The target is an RNA-binding S4 domain-containing protein from Actinomycetota, possibly just one domain of it. The site is a mostly helical surface, where small residues and tryptophans lie among many arginines, bordered by positively charged loops.

Target sequence: MRVDVWLWAVRLAKSRSVATAWCRAGHVRVNGSRVKPASSVKVGDTVEFRTDRDRVVDVVALLPRRVGAPEAVKAYVDRSPAPLPREYVAPAGVRDRGTGRPTKRERRALDRLRGRD

The starting binder, a two-helix minibinder of 69 residues: GEEEEEEDEEFEAFIRRIIRRLNAEADRFEARLRRKYGEEDSEEAYEEMDAFNDRLDRELEAELAEAEQ

Predicted structure:
């Protein structure tokens, strides 16, 4: 099923075109890979997308058309990160402070792939 | 380099403006649809949803095509 249609059907996007625009901007990933608007999703996939913040959801059900909110929320599990850090011992200590900026490294890698180096 | 970063930032700003407009149009459409059909999922409502989405798709593709030229 198309990822842009699914995002609209489960009410994560306000219109199909918004989900399409997210994909065209490279703001949507399925299982860690950027996707096209027409790329397929299946039950069990993890969809990451960016609105005004990063969202992460797991696909529980495929819906062929847009449904009401009570049904829509049953089609995915929201796994977005917690807003506050936990006060327990982190797995990598204080890794989050200095190494949690993957966008800079990814940007440089993309620049190399695009031939701008 | 610095010029390539400016192009990426300009594209991001452009796409954000488009998305903001599309969201505003969707909000207005949803409000109209709710007034006309209520919260019922009639086939007439789905037909209007499809027509609305098709129109927005055409507008988005046209805007993206102009930006690529």
């Amino acid at each position: 099923m198309r990822v842009d249609v699914w995002l609209w059907a489960v009410r994560l996007a306000k219109s199909r075109s918004v989900a399409t625009a997210w994909c065209r901007a490279g703001h949507v990933r399925v299982n860690g890979s950027r996707v096209k608007p027409a790329s397929s999703v299946k039950v069990g996939d993890t969809v990451e997308f960016r609105t005004d913040r990063d969202r992460v959801v797991d696909v529980v059900a495929l819906l062929p058309r847009r449904v009401g909110a009570p049904e829509a929320v049953k089609a995915y599990v929201d796994r977005s990160p917690a807003p506050l850090p936990r006060e327990y011992v982190a797995p990598a200590g204080v890794r989050d402070r200095g190494t949690g900026r993957p966008t800079k490294r990814e940007r440089r890698a993309l620049d190399r792939l695009r031939g701008r180096d | 380099g610095e010029e390539e970063e400016e192009e990426d930032e300009e594209f991001e700003a452009f796409i954000r403006r488009i998305i903001r407009r599309l969201n505003a149009e969707a909000d207005r459409f949803e409000a109209r649809l709710r007034r006309k059909y209520g919260e019922e999922d009639s086939e007439e409502a789905y037909e209007e949803m499809d027509a609305f989405n098709d129109r927005l798709d055409r507008e988005l593709e046209a805007e993206l095509a102009e930006a690529e030229q």

Nothing here comes from experiment: every structure and every outcome is a computed prediction. Each design makes a few swaps in the template, the best binder so far.

## Design 1

What does I19V + E30K do? In the binder's first helix, Ile19 rests on target Ala21 and Trp22, and Glu30 forms a salt bridge with target Arg11.

Prediction: The design ranks far worse, with no reliable placement on the target. A lysine facing Arg11 probably turns attraction into repulsion, though the swaps are not tested separately.

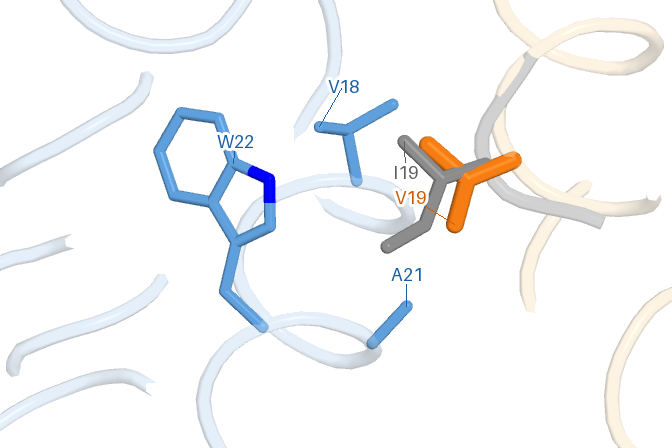
I19V near target Val18, Ala21 and Trp22, with the old side chain gray, the new one orange and target residues blue. Dashes in these pictures mark polar contacts in a single prediction; the discussion ignores those that don't recur across predictions.

## Design 2

How does D54Y + L64Q fare? In the second helix, Asp54 pairs with target Arg16, and Leu64 lies against target Arg24.

Prediction: It ranks far worse, and its binding position is uncertain. Giving up a charge pair and a nonpolar contact together may be too costly.

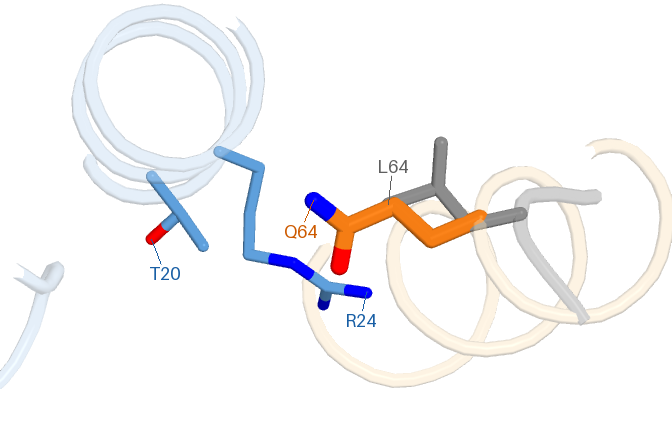
L64Q beside target Thr20 and Arg24.

## Design 3

What about Y46M + L56Q, both in the second helix? Tyr46 leans on target Arg65 and hydrogen-bonds to the Arg66 backbone, while Leu56 touches target Ser17.

Prediction: The ranking hardly moves, and the template stays. Met46 lies against target Arg66, and Gln56 still touches target Ser17 while hydrogen-bonding to Ser15. These contacts may offset the losses, which include the salt bridge from Glu12 to target Arg50.

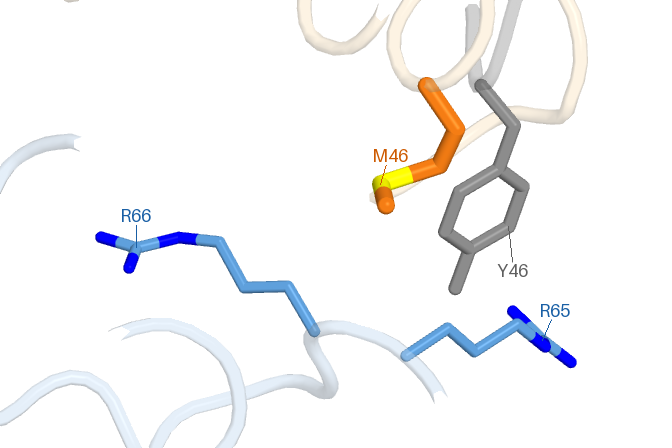
Y46M with target Arg65 and Arg66.

## Design 4

What follows from E10R + I19V in the first helix? Glu10 has no lasting target contact, and Ile19 sits on target Ala21 and Trp22.

Prediction: This design ranks better and becomes the template. Arg10 finds no steady partner, and Val19 only grazes target Val18, Ala21 and Trp22. Elsewhere, Glu30 adds a salt bridge to target Arg66, and binder Arg16 no longer sits near the like charge of target Arg50. The benefit may therefore be indirect. Valine's acceptance here also points to E30K as the trouble in design 1.

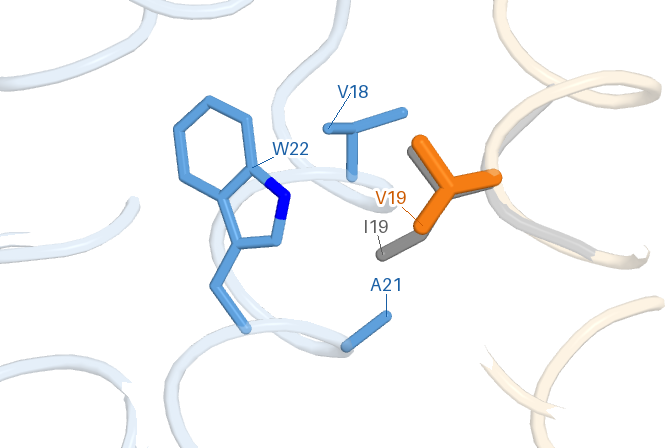
I19V facing target Val18, Ala21 and Trp22.

## Design 5

What happens when D50E + N53Q lengthens two side chains in the second helix? Asp50 has no steady partner, while Asn53 touches target Trp8 and Arg16 and hydrogen-bonds to the latter's backbone.

Prediction: It ranks about level, so neither swap is kept. Glu50 pairs with target Arg16, and Gln53 adds target Ser15 to the old contacts. Tyr46 loses its bond to the target Arg66 backbone, perhaps cancelling the gains.

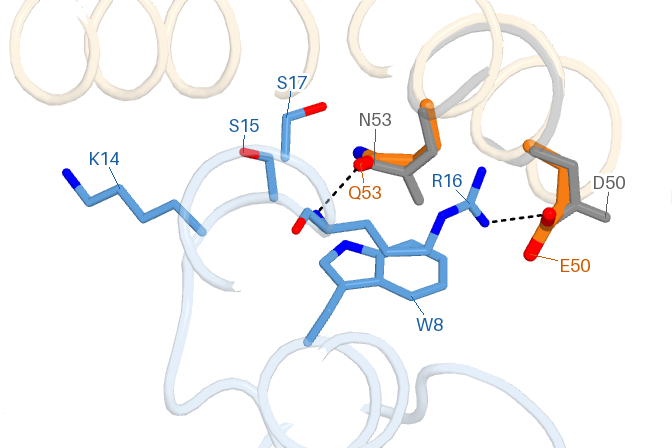
D50E + N53Q near target Trp8, Ser15 and Arg16.

## Design 6

Where does E12S + L56Y rank? Glu12, in the first helix, hydrogen-bonds to target His27 and pairs with target Arg50. Leu56 now only brushes target Ser15 and Ser17.

Prediction: Far worse, and no dependable complex emerges. Serine lacks glutamate's reach and charge, and tyrosine may crowd the target's serines, so either could be responsible.

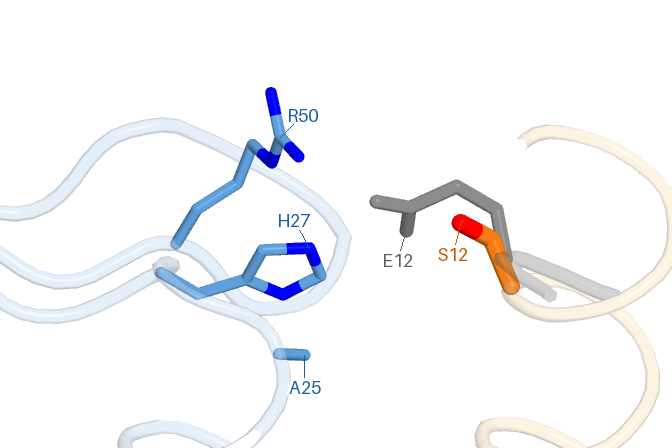
E12S near target Ala25, His27 and Arg50.

## Design 7

What is the effect of N23H + L64N? Asn23, in the first helix, lies against target Lys14, and Leu64 against target Arg24.

Prediction: The design ranks far worse and cannot be placed with confidence. As in design 2, a polar amide replaces Leu64, suggesting that nonpolar contact with Arg24 matters, although both designs carry another swap.

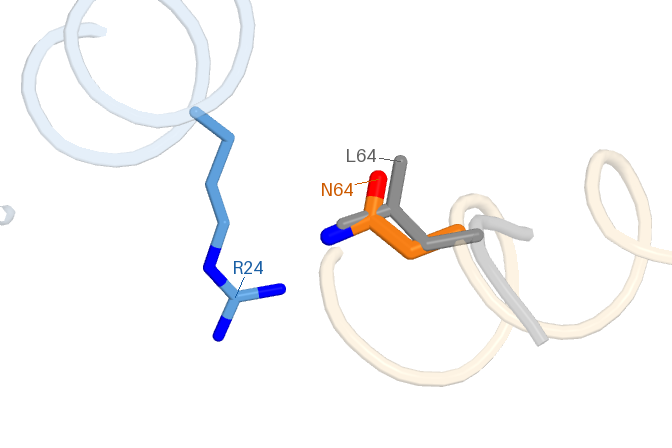
L64N next to target Arg24.

## Design 8

How does Y46H + N53Q compare? Tyr46 engages target Arg65 and the Arg66 backbone, and Asn53 meets target Trp8 and Arg16.

Prediction: The rank is essentially unchanged, and the template stands. His46 both touches and hydrogen-bonds to target Arg65, apparently trading one polar contact for another. Gln53 again reaches target Ser15.

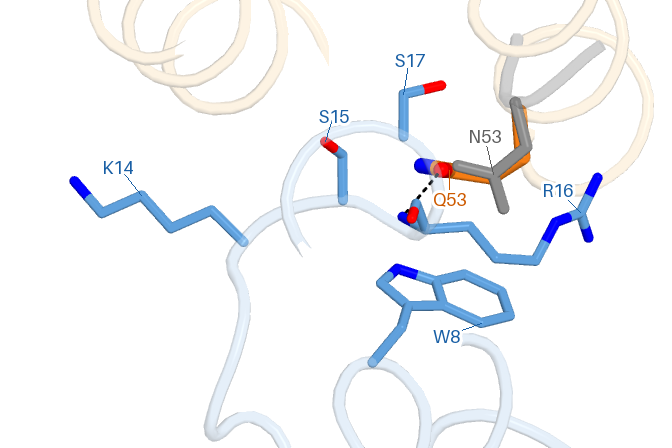
N53Q among target Trp8, Ser15 and Arg16.

## Design 9

What comes of L22F + N53D? Leu22, in the first helix, covers target Ser17 and Val18, while Asn53 sits against target Trp8 and Arg16.

Prediction: This pair ranks worse. Phe22 keeps leucine's partners. Asp53 holds on to target Arg16 and makes a backbone hydrogen bond with Ser17, but leaves Trp8, and binder Glu12 loses its salt bridge to target Arg50. A charged group may suit the tryptophan's surroundings less than an amide does.

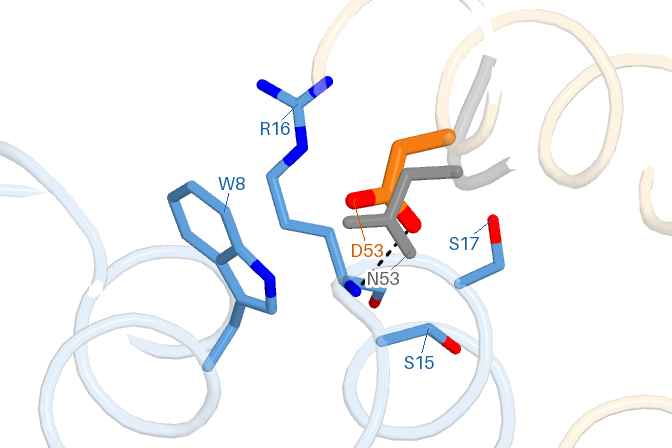
N53D with target Trp8, Ser15, Arg16 and Ser17.

## Design 10

What does F14M + L22F + D57E bring? Phe14, in the first helix, makes no regular target contact, and Leu22 touches target Ser17 and Val18. Asp57, in the second, pairs with target Arg16 and hydrogen-bonds to Ser17.

Prediction: It ranks far worse, without a well-defined binding mode. The longer glutamate may upset the bonding around target Ser17, and the bulkier Phe22 may crowd the same spot.

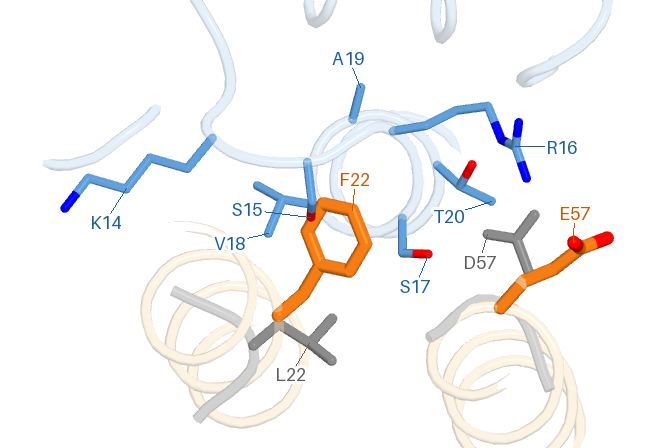
L22F + D57E around target Arg16, Ser17 and Val18.

## Design 11

How about I15L + L56Q? Ile15, in the first helix, rests on target Ala25, and Leu56 skims target Ser15 and Ser17.

Prediction: The design roughly ties with the template and is not kept. Leu15 still meets target Ala25, although binder Phe11 no longer does. Gln56 hydrogen-bonds to target Ser15, again with no net gain, perhaps because such a bond merely replaces one to water.

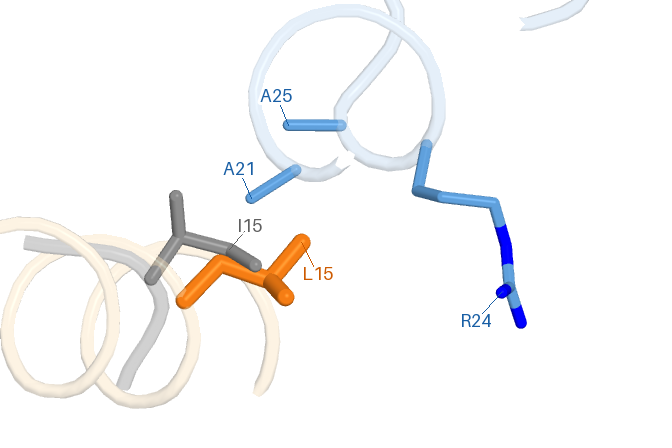
I15L beside target Ala21, Arg24 and Ala25.

## Design 12

What results from E30D + D57L + L60Q? Glu30 bridges target Arg11 and Arg66, and Asp57 bonds to target Arg16 and Ser17. Leu60, in the second helix, covers target Ser17, Thr20 and Ala21.

Prediction: The ranking is far worse, and no convincing docked structure appears. Each swap has a plausible cost: aspartate has less reach, leucine's side chain cannot hydrogen-bond, and glutamine makes a nonpolar contact polar.

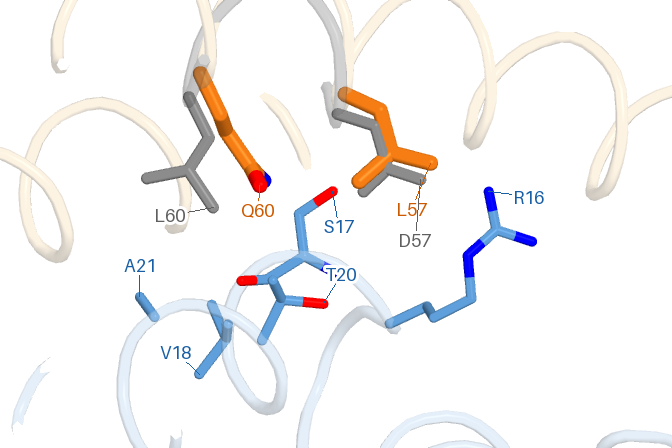
D57L + L60Q near target Arg16, Ser17, Thr20 and Ala21.

## Design 13

How does D41Y + N53Q turn out? Asp41, in the loop between the binder's helices, has no steady partner. Asn53 contacts target Trp8 and Arg16.

Prediction: It ranks better, and both swaps enter the template. Tyr41 hydrogen-bonds to target Arg11 and lies against Arg66 and Val67. Gln53 adds target Ser15, and Met49 now reaches target Arg66. Since designs 5 and 8 carry N53Q without a gain, the likelier cause is tyrosine, which offers both a broad ring and a hydroxyl.

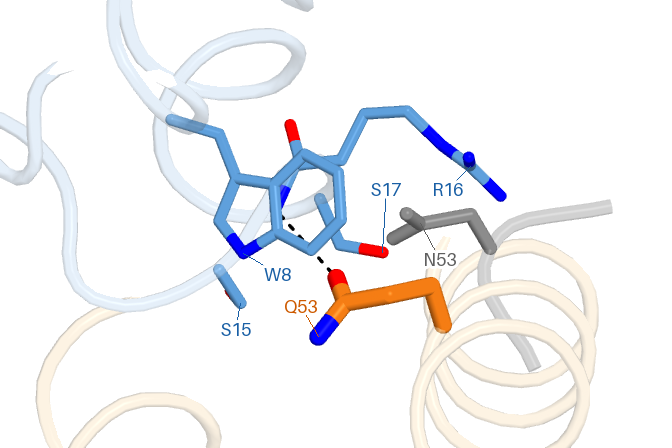
N53Q against target Trp8, Ser15, Arg16 and Ser17.

## Design 14

What if E12R + Y41D + Q53N undoes those swaps and reverses a charge? Glu12 bonds to target His27 and Arg50. Tyr41 meets target Arg11, Arg66 and Val67, and Gln53 meets target Trp8, Ser15 and Arg16.

Prediction: The design ranks worse, and the binder shifts position. Arg12 barely reaches target Ala25 and His27, Asp41 has no lasting contact, and Asn53 gives up target Ser15. The reversions could explain the drop, so the role of E12R is unclear.

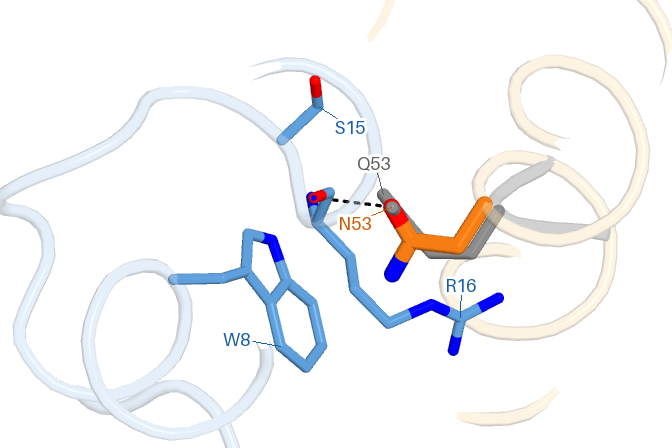
Q53N with target Trp8, Ser15 and Arg16.

## Design 15

Where does L22Q + D50E land? Leu22 lies on target Ser17 and Val18, and Asp50 has no regular partner.

Prediction: About even with the template, which stays. Gln22 hydrogen-bonds to target Ser17 and Glu50 pairs with target Arg16, but Asp57 loses its hydrogen bonding to that serine. Binder Gln22 and Asp57 may be competing for it.

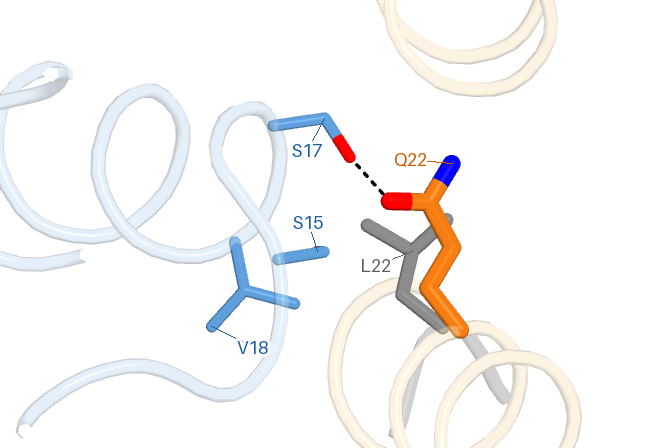
L22Q near target Ser15, Ser17 and Val18.

## Design 16

What does L22Q + D57Q + A67F do? Leu22 touches target Ser17 and Val18, and Asp57 bonds to target Arg16 and Ser17. Ala67, late in the second helix, has no steady target contact.

Prediction: This combination ranks better and becomes the template. Gln22 hydrogen-bonds to target Ser17, while Gln57 lies against that serine and bonds to target Thr20. Phe67 finds no partner, and binder Glu68 replaces Glu61 in pairing with target Arg24. Giving each glutamine its own hydroxyl may outweigh the lost salt bridge to Arg16, though no swap is isolated.

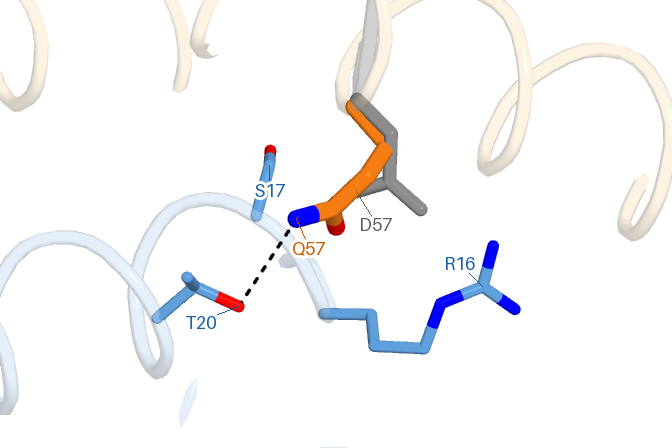
D57Q with target Arg16, Ser17 and Thr20.

## Design 17

How does Y46H + E48D fare? Tyr46 leans on target Arg65 and bonds to the Arg66 backbone. Glu48, in the same binder helix, has no lasting target contact.

Prediction: It ranks far worse. His46 still touches target Arg65 but lacks the backbone bond, and Met49 parts from target Arg66. These small losses do not fully explain the drop, given that design 8 tolerates Y46H. Aspartate's weaker preference for helices may contribute.

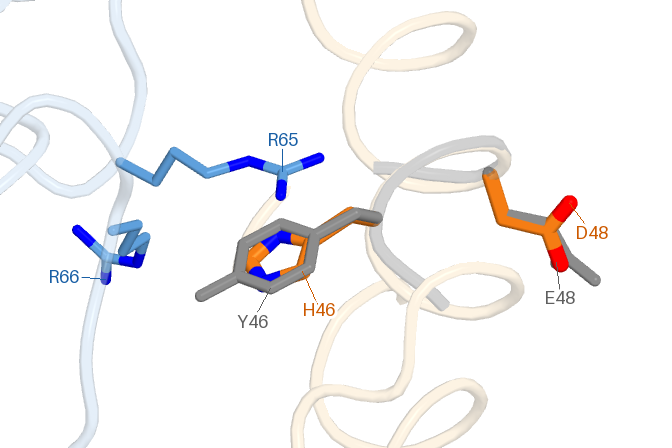
Y46H + E48D beside target Arg65 and Arg66.

## What the target favors

The best binder is design 16, which carries E10R + I19V + L22Q + D41Y + N53Q + D57Q + A67F. It ranks far better than the start, and its interface is confidently predicted.

Its sequence: GEEEEEEDERFEAFIRRIVRRQNAEADRFEARLRRKYGEEYSEEAYEEMDAFQDRLQRELEAELAEFEQ

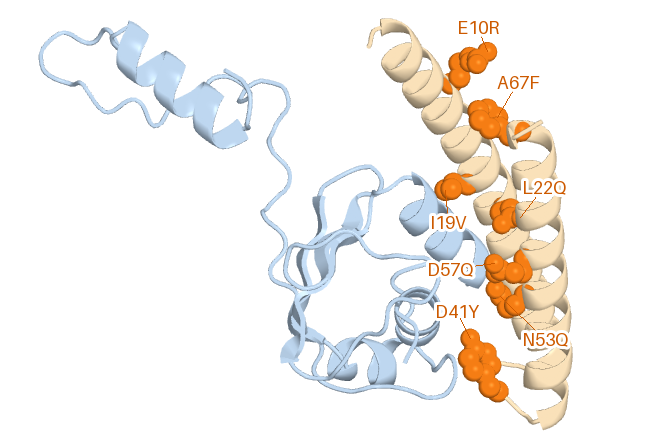
The whole complex, with the target pale blue, the binder pale orange and side chains that differ from the start as orange spheres.

Because swaps always come in groups, preferences at single positions are inferences. The predictions favor acidic side chains opposite the target's positive charges: binder Asp27 at Lys14, Glu30 at Arg11 and Arg66, Asp54 at Arg16, and Glu68 at Arg24. Binder Glu12 adds a hydrogen bond to target His27. Aliphatic side chains at binder positions 15, 19, 60 and 64 cover the target helix from Ser17 to Ala25.

Around target Trp8, Ser15, Ser17 and Thr20, the predictions favor glutamines at binder positions 22, 53 and 57 in combination. Binder Tyr41, Tyr46 and Met49 suit the target loop from Arg65 to Val67. Extra polar bonds from binder positions 50 and 56 bring no evident gain.

The binder changes to avoid are those seen only in designs that rank worse, chiefly reversing or shortening the acids at 12 and 30, removing the acid at 54 or adding one at 53, placing aromatic rings at 22 or 56, and making 60 or 64 polar.